# Designing a minibinder against VapC

The target is the tRNA(fMet)-specific endonuclease VapC from Pseudomonadota, the toxin of a bacterial toxin-antitoxin pair. The site is a mostly helical surface with adjoining loops, and it mixes hydrophobic, polar and charged side chains.

Target sequence: MIAMKSLFDTNILIDYLNGYEQAAETLRKYGNSPAISCITWMEVMVGAKKLDKDKENATRIFLDSFEILSVTSDVAECAVVIRHEKKIKLPDAIIWATAQRNGRLLITRNPKDFKDNAGVILPYELSSSKIG

Starting 86-residue binder: GAREIARRLKAAAKEAGVSEARLREDVRSVFRFFNNDPAKIRRFASILASPIEGTSEYVFKFGKILSRLTDEELNEAYEAFRELLQ

Co-folded model of the target and the binder:
């Protein structure tokens, strides 16, 4: 049986970098040939640029362990359709489209209108009682 | 010991065209990010060591080497890198 490869949404990576153990477990569980959108790379690095140099560098090392997938014209067309049909913000639509067009499961914490979509995994929720 | 670990990391960096100064920065950055916690460093290293298509051989080997170290070896490696890779 061939396990489907994953694409991780930005919130999973941010949770891991902030020390949430549920994100670490998620990355281990779904980390076979892991990928991210270049949008996710940019969002994580914008945050990392505000940190000290060692933390920024560790973040770059972490991101280098993912395949970084481009917004091709095929992905862009798909994202427009998703944005129009689902009314989600364009960065999220691009990430979802990247997963679809590359045949990957989307791993995300964001509850979107994902009913009847077997291609999306919501691996955990952060409760109102806050971690930490 | 620590000399052997340093030699393996240097060899991986050399094969990938990564300078020793960059290797030193990467070791320091990872250890500082996790406050020298061996369990967290090893877990991070095991995430890095997941094979990915067409990606950094250096990052894969860096992770693979660190992920296989014991707590004692990680503590020794950090002290040695602080001394050897200044």
């Amino acid at each position: 049986m061939i396990a489907m490869k994953s694409l991780f949404d930005t919130n999973i990576l941010i949770d891991y970098l902030n020390g949430y153990e549920q994100a670490a477990e998620t990355l281990r569980k779904y980390g076979n040939s892991p990928a991210i959108s270049c949008i996710t790379w940019m969002e994580v690095m914008v945050g990392a640029k505000k940190l000290d140099k060692d933390k920024e560098n560790a973040t770059r090392i972490f991101l280098d362990s993912f395949e970084i997938l481009s917004v091709t014209s095929d992905v862009a067309e798909c994202a427009v359709v998703i944005r129009h049909e689902k009314k989600i913000k364009l960065p999220d639509a691009i990430i979802w489209a990247t997963a679809q067009r590359n045949g990957r499961l989307l791993i995300t914490r964001n509850p979107k209108d994902f009913k009847d979509n077997a291609g999306v995994i919501l691996p955990y929720e952060l409760s109102s009682s806050k971690i930490g | 010991g620590a000399r052997e670990i340093a030699r393996r990391l240097k060899a991986a960096a050399k094969e990938a065209g990564v300078s020793e100064a960059r290797l030193r920065e990467d070791v320091r950055s990872v250890f500082r990010f996790f406050n020298n916690d061996p369990a967290k460093i090893r877990r991070f290293a095991s995430i890095l060591a997941s094979p990915i298509e067409g990606t950094s051989e250096y990052v894969f080997k860096f992770g693979k080497i660190l992920s296989r170290l014991t707590d004692e070896e990680l503590n020794e490696a950090y002290e040695a890198f602080r001394e050897l890779l200044q």

All structures and binding effects here are computed predictions, with nothing measured in the lab. Each mutant makes one or more swaps in the working design, meaning the best binder so far.

1. S56N changes a binder loop serine that has no stable contact with the target. Think of it as a predicted upgrade to binding, and it enters the working design. Asn56 only grazes target Asp64, but neighboring binder Thr55 now rests against target Glu67, so the benefit may come from how the loop settles.

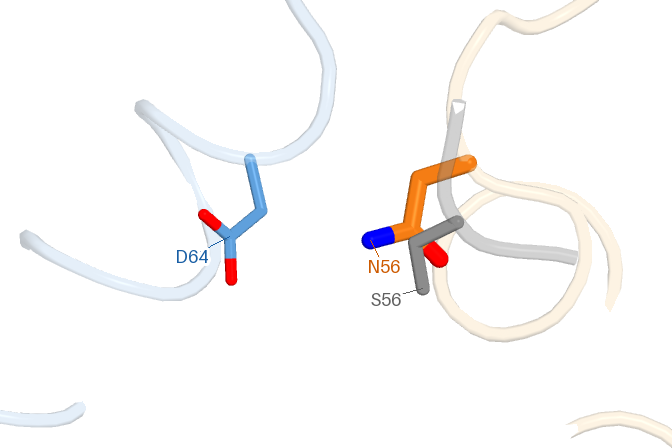
S56N near target Asp64, with the old side chain in gray, the new one in orange and the target residue in blue. The close-ups each come from a single predicted structure, whose polar contacts are dashed; the text follows the consensus of the predictions, so the two can differ.

2. D26P replaces an aspartate in the binder's second helix that hydrogen-bonds to target Asn57 and leans on target Ile61. If it is introduced, the predicted verdict is severe impairment, so Asp26 stays. No reliable bound arrangement emerges. Proline cannot make the same hydrogen bond and tends to distort helices, and either could contribute.

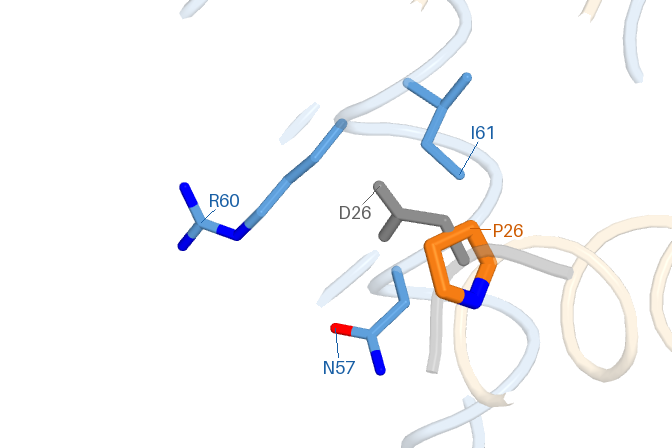
D26P with target Asn57, Arg60 and Ile61.

3. D26A+F33Y+I52V changes the same aspartate, along with second-helix Phe33, which lies against target Lys55 and Ala58, and binder loop residue Ile52, which touches target Asn32 and shares a backbone hydrogen bond with it. This mutant is predicted to associate far less readily than the working design and is dropped. Tyr33 adds a hydrogen bond to the backbone of target Leu17, but Ala26 loses the bond to Asn57 and Val52 has no lasting contact. The losses probably outweigh the gain, though no swap is isolated.

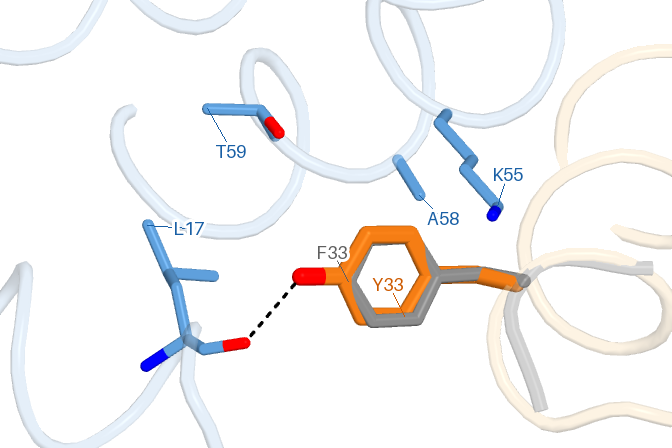
F33Y with target Leu17, Lys55, Ala58 and Thr59.

4. D26M puts a flexible, hydrophobic side chain where binder Asp26 meets target Asn57 and Ile61. Think of it as a large downgrade to predicted binding, and it is discarded. Met26 still contacts Ile61, but neither it nor binder Ser29 hydrogen-bonds to Asn57, which binder Glu25 picks up instead. Since methionine suits helices, the likely problem is the loss of the original polar network.

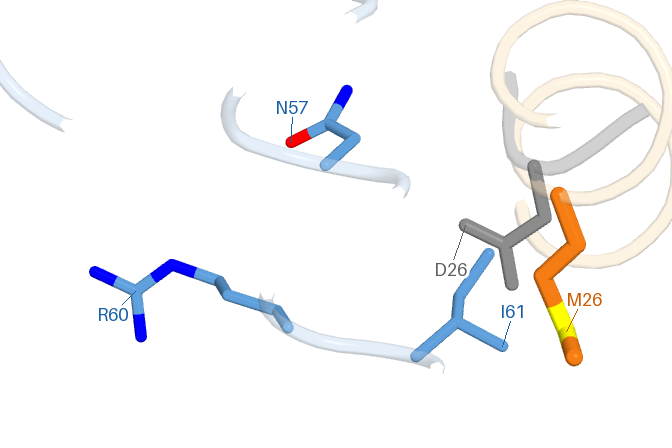
D26M with target Asn57, Arg60 and Ile61.

5. R22D+D26G+F44S alters two second-helix neighbors of target Asn57: Arg22, which brushes it, and Asp26, which bonds to it. It also replaces Phe44 in the binder's third helix, nestled among target Tyr16, Ile61 and Phe62. With these swaps, the computed verdict is heavy impairment, and none is kept. The binder cannot be placed with confidence, plausibly because a polar anchor and a hydrophobic one vanish together.

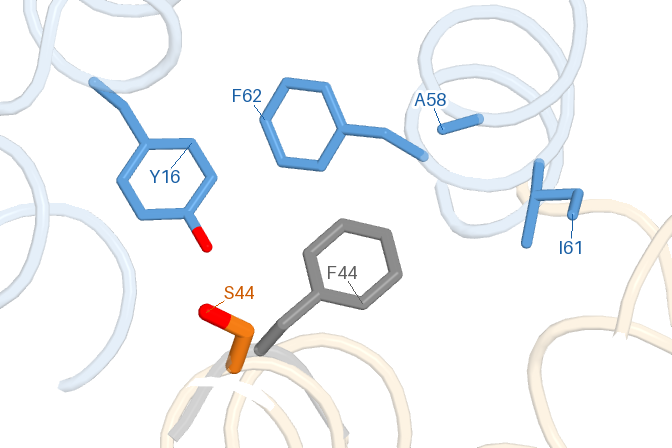
F44S laid onto the earlier design's pose, with target Tyr16, Ala58, Ile61 and Phe62.

6. R43E+D71E reverses the charge of third-helix Arg43, which forms a salt bridge with target Glu21, and lengthens fourth-helix Asp71, which has no regular target partner. The mutant is expected to associate more readily and becomes the working design. Glu43 bridges to target Arg28 and touches target Ala24. It also sits near the like-charged Glu21, but binder Lys40 now pairs with that residue. Glu71 stays off the interface, so the rearranged salt bridges are the likelier explanation, although the two swaps are not tested separately.

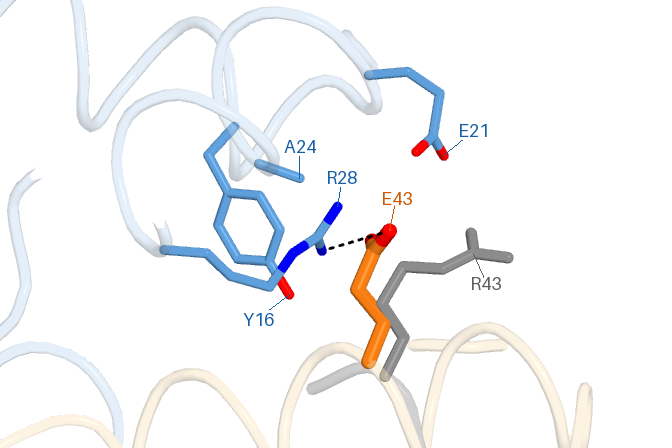
R43E with target Tyr16, Glu21, Ala24 and Arg28.

7. N35G+A45L+S46R changes binder loop residue Asn35 and third-helix Ala45 and Ser46. Only Ser46 reaches the target, skimming its Arg28. Think of the trio as a modelled downgrade to binding, which leaves the working design unchanged. The new side chains add no contacts. Binder Ile52 gains target Pro34, Phe66 and Glu67, but binder Lys40 loses its salt bridge, and binder Ile47 and Leu48 lose some packing. The third helix may be seated less well.

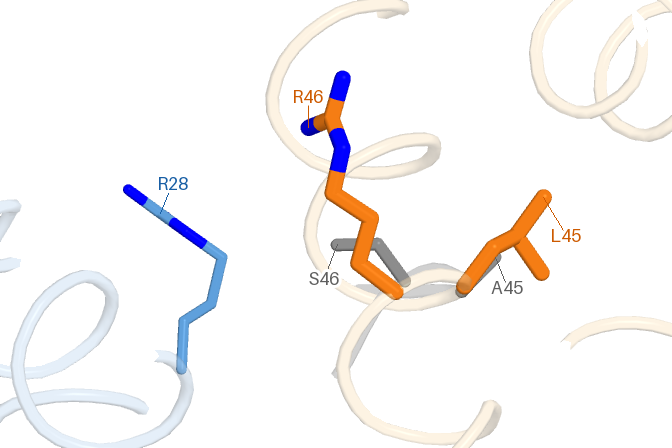
S46R+A45L with target Arg28.

8. D26S+S29E+F33Y reworks one face of the binder's second helix. There Asp26 bonds to target Asn57, Ser29 bonds to target Asp54 and Asn57, and Phe33 covers target Leu17, Lys55 and Ala58. If all three swaps are made, the predicted verdict is major impairment, and they are set aside. No dependable pose results. A reasonable guess is that the hydrogen bonds are disrupted while Glu29 brings bulk and negative charge up against Asp54.

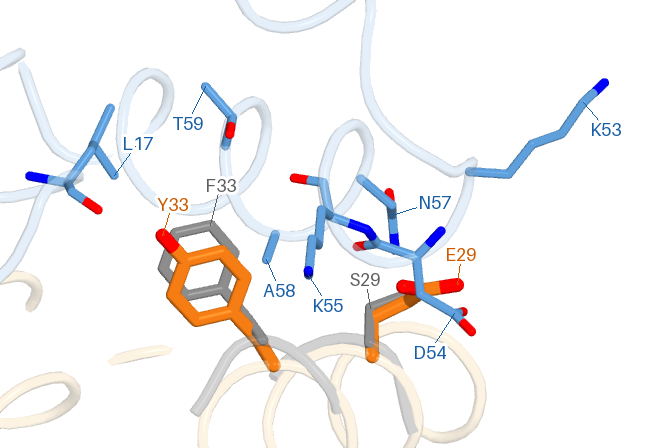
F33Y+S29E laid onto the earlier design's pose, with target residues including Leu17, Asp54, Lys55, Asn57 and Ala58.

9. K10R exchanges one positive residue for another in the binder's first helix, where Lys10 has no steady target partner. The mutant is predicted to associate about as readily as the working design, which keeps its lysine. Arg10 does not engage the target either, so a conservative swap here probably has little to affect.

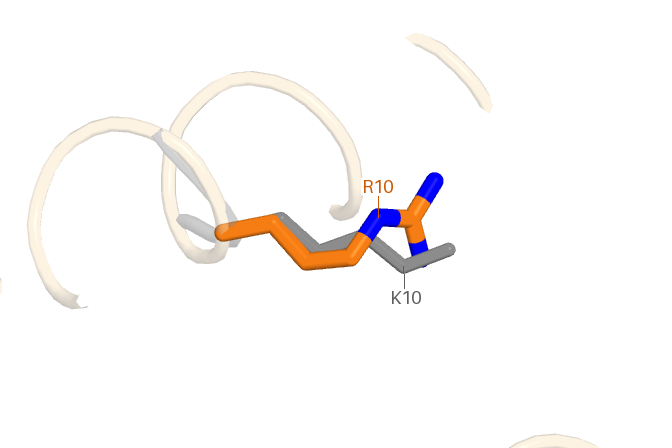
K10R, with no target residue close enough to draw.

10. F33S+F34Q removes two rings from the binder's second helix: Phe33, against target Leu17, Lys55 and Ala58, and Phe34, just within reach of target Tyr16. Think of the pair as neutral for predicted binding, and it is not carried forward. Ser33 retains only Lys55, and Gln34 has no persistent contact. Binder Phe44 trades target Ile61 for Ala58, binder Ile47 and Leu48 gain target Phe62, and binder Lys40 loses its salt bridge. The repacking may compensate for the missing rings.

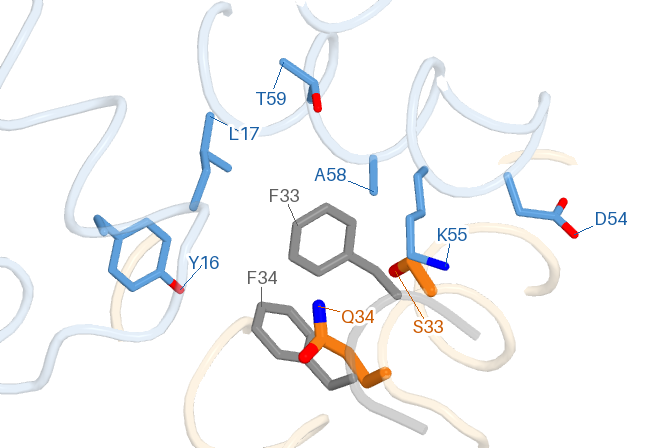
F33S+F34Q with target residues including Tyr16, Leu17, Lys55 and Ala58.

11. E25G+D26E removes the side chain of binder Glu25, which rests on target Asn57, and adds one carbon to Asp26, the binder's hydrogen-bond partner for that residue. With both in place, the computed verdict is severe impairment, so neither stays. Gly25 loses contact, and Glu26 keeps target Ile61 but misses the hydrogen bond. This suggests that length matters as well as charge at position 26, though glycine may also loosen the helix.

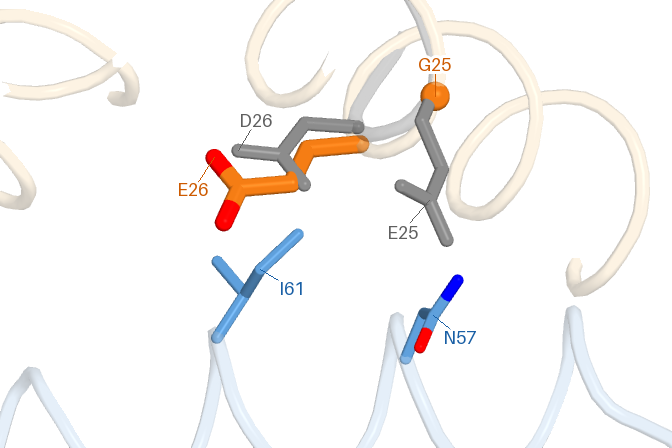
D26E+E25G with target Asn57 and Ile61.

12. V30L+F44V enlarges second-helix Val30, which lightly touches target Ala58 and Ile61, and shrinks the binder ring that sits among target Tyr16, Ile61 and Phe62. The mutant is expected to associate far less readily and is dropped. It yields no trustworthy pose. Valine probably cannot fill the space left by Phe44, but crowding by Leu30 could also be responsible.

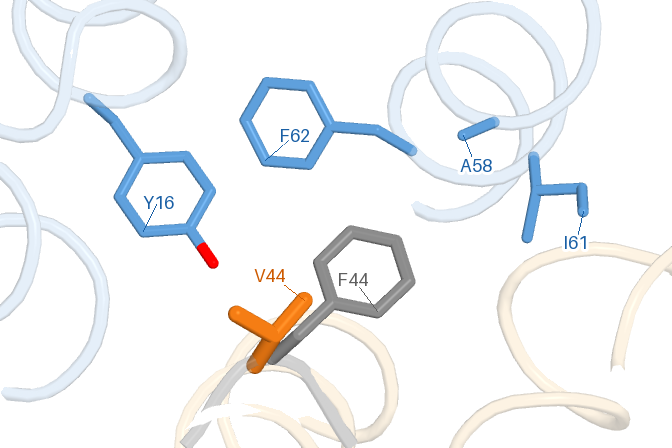
F44V laid onto the earlier design's pose, with target Tyr16, Ala58, Ile61 and Phe62.

13. E43Y replaces the binder glutamate that bridges to target Arg28, touches target Ala24 and lies near target Glu21. Think of it as a predicted downgrade to binding, so Glu43 remains. Tyr43 lies against Ala24 and Arg28 but cannot form a salt bridge. Binder Lys40 loses its own bridge too, and binder Ile47 and Thr55 shed some packing. Charge pairing seems to serve this spot better than an aromatic surface.

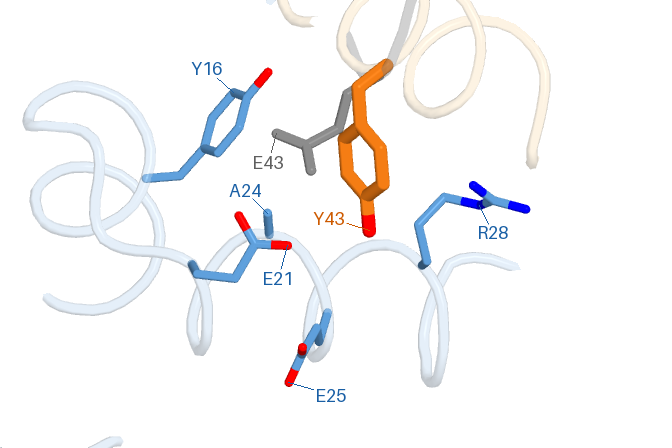
E43Y with target Tyr16, Glu21, Ala24, Glu25 and Arg28.

14. I65V+L66A+A77L trims two residues in the binder's third strand and enlarges one in its fourth helix, none in steady contact with the target. If these are introduced, the predicted verdict is improvement, and all three join the working design. The new side chains also stay off the target. However, binder Leu48 shifts from target Ile61 to Phe62 and Ser65, and binder Ser50 gains a hydrogen bond to the backbone of target Ser33. Binder Arg28 and Pro51 let go of target Asp54 and Pro34, respectively. Repacking within the binder may adjust its fit, but the contacts do not reveal which swap matters.

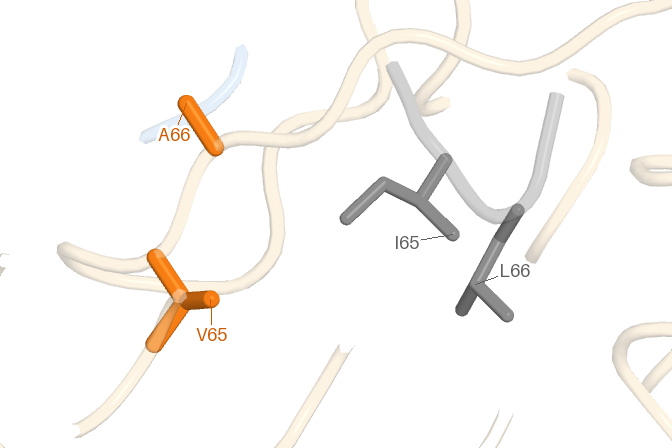
I65V+L66A, with the old binder laid onto the new pose and no target residue close enough to draw.

15. K40A+S46R changes two third-helix residues: Lys40, paired with target Glu21, and Ser46, at the edge of target Arg28. The mutant is modelled as associating less readily and is not kept. Ala40 loses the salt bridge, Arg46 only skims the target arginine, and binder Leu48 leaves target Phe62 and Ser65, despite a few gains elsewhere. The missing bridge is a plausible cause, as is placing Arg46 near another positive charge. Mutant 7 shares both features.

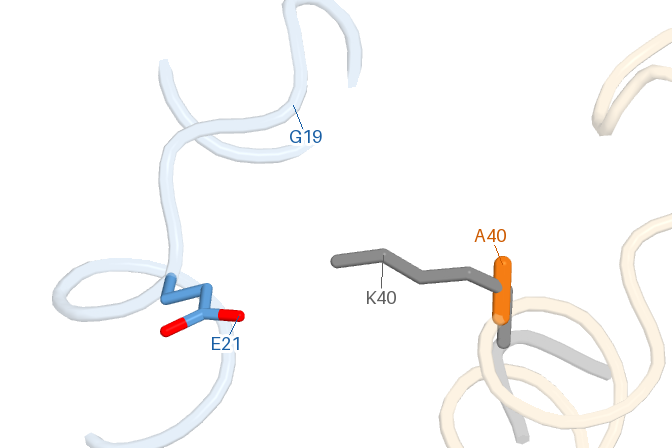
K40A with target Gly19 and Glu21.

16. E43H+G63V replaces the binder's salt-bridge partner for target Arg28 and a binder loop glycine that brushes target Ile61 and Asp64. Think of this as a steep downgrade to predicted binding, and the working design stands. No convincing bound pose is found. Histidine would probably forfeit the bridge, and valine may strain or crowd the loop, but the two effects cannot be separated.

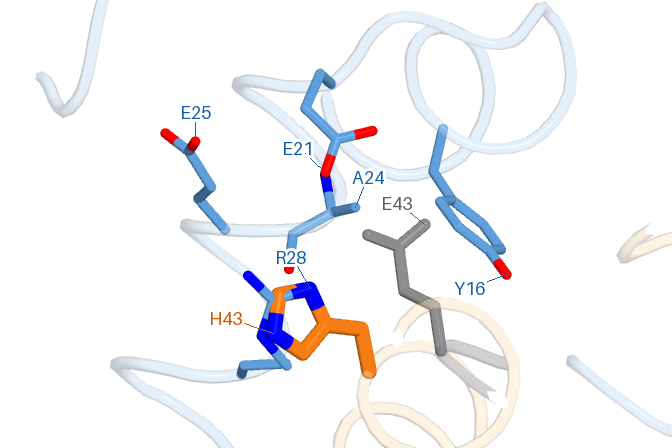
E43H laid onto the earlier design's pose, with target Tyr16, Glu21, Ala24, Glu25 and Arg28.

The best design overall is mutant 14, which carries R43E+S56N+I65V+L66A+D71E+A77L relative to the start. It is predicted to bind far better than the starting binder, and its interface is modelled with confidence.

Final sequence: GAREIARRLKAAAKEAGVSEARLREDVRSVFRFFNNDPAKIREFASILASPIEGTNEYVFKFGKVASRLTEEELNELYEAFRELLQ

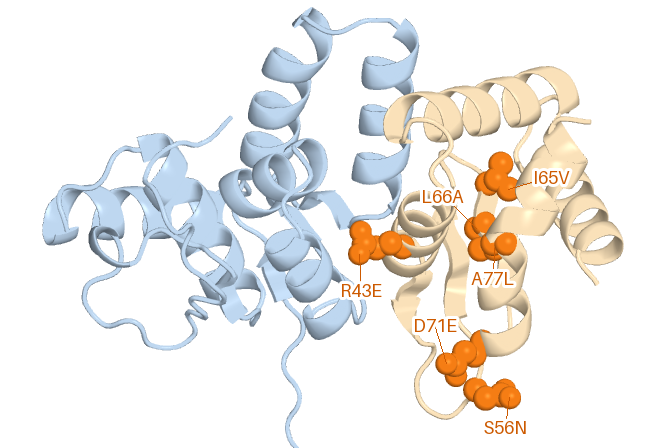
The whole final complex, with the target in pale blue, the binder in pale orange and the side chains that differ from the start as orange spheres.

So what does VapC want from a binder? On the binder's second helix, the predictions favor short polar side chains: Asp26 bonding to target Asn57, and Ser29 bonding to target Asp54 and Asn57, with binder Arg32 adding a salt bridge to Asp54. On the third helix, they favor aromatic Phe44 and aliphatic Ile47 and Leu48 over the target patch of Tyr16, Leu27, Ile61 and Phe62. Beside these, positive Lys40 and negative Glu43 complement target Glu21 and Arg28. Further along, binder Ser50 hydrogen-bonds to the backbone of a target loop.

The predictions argue most strongly against replacing binder Asp26, since every mutant lacking it fares far worse, even with glutamate. They also disfavor losing the negative charge at binder position 43 and, from combined swaps only, shrinking Phe44, removing Lys40 or putting arginine at 46. The binder's rings at 33 and 34 appear dispensable. Finally, positions with little or no target contact deserve attention, because swaps there can improve the predicted fit.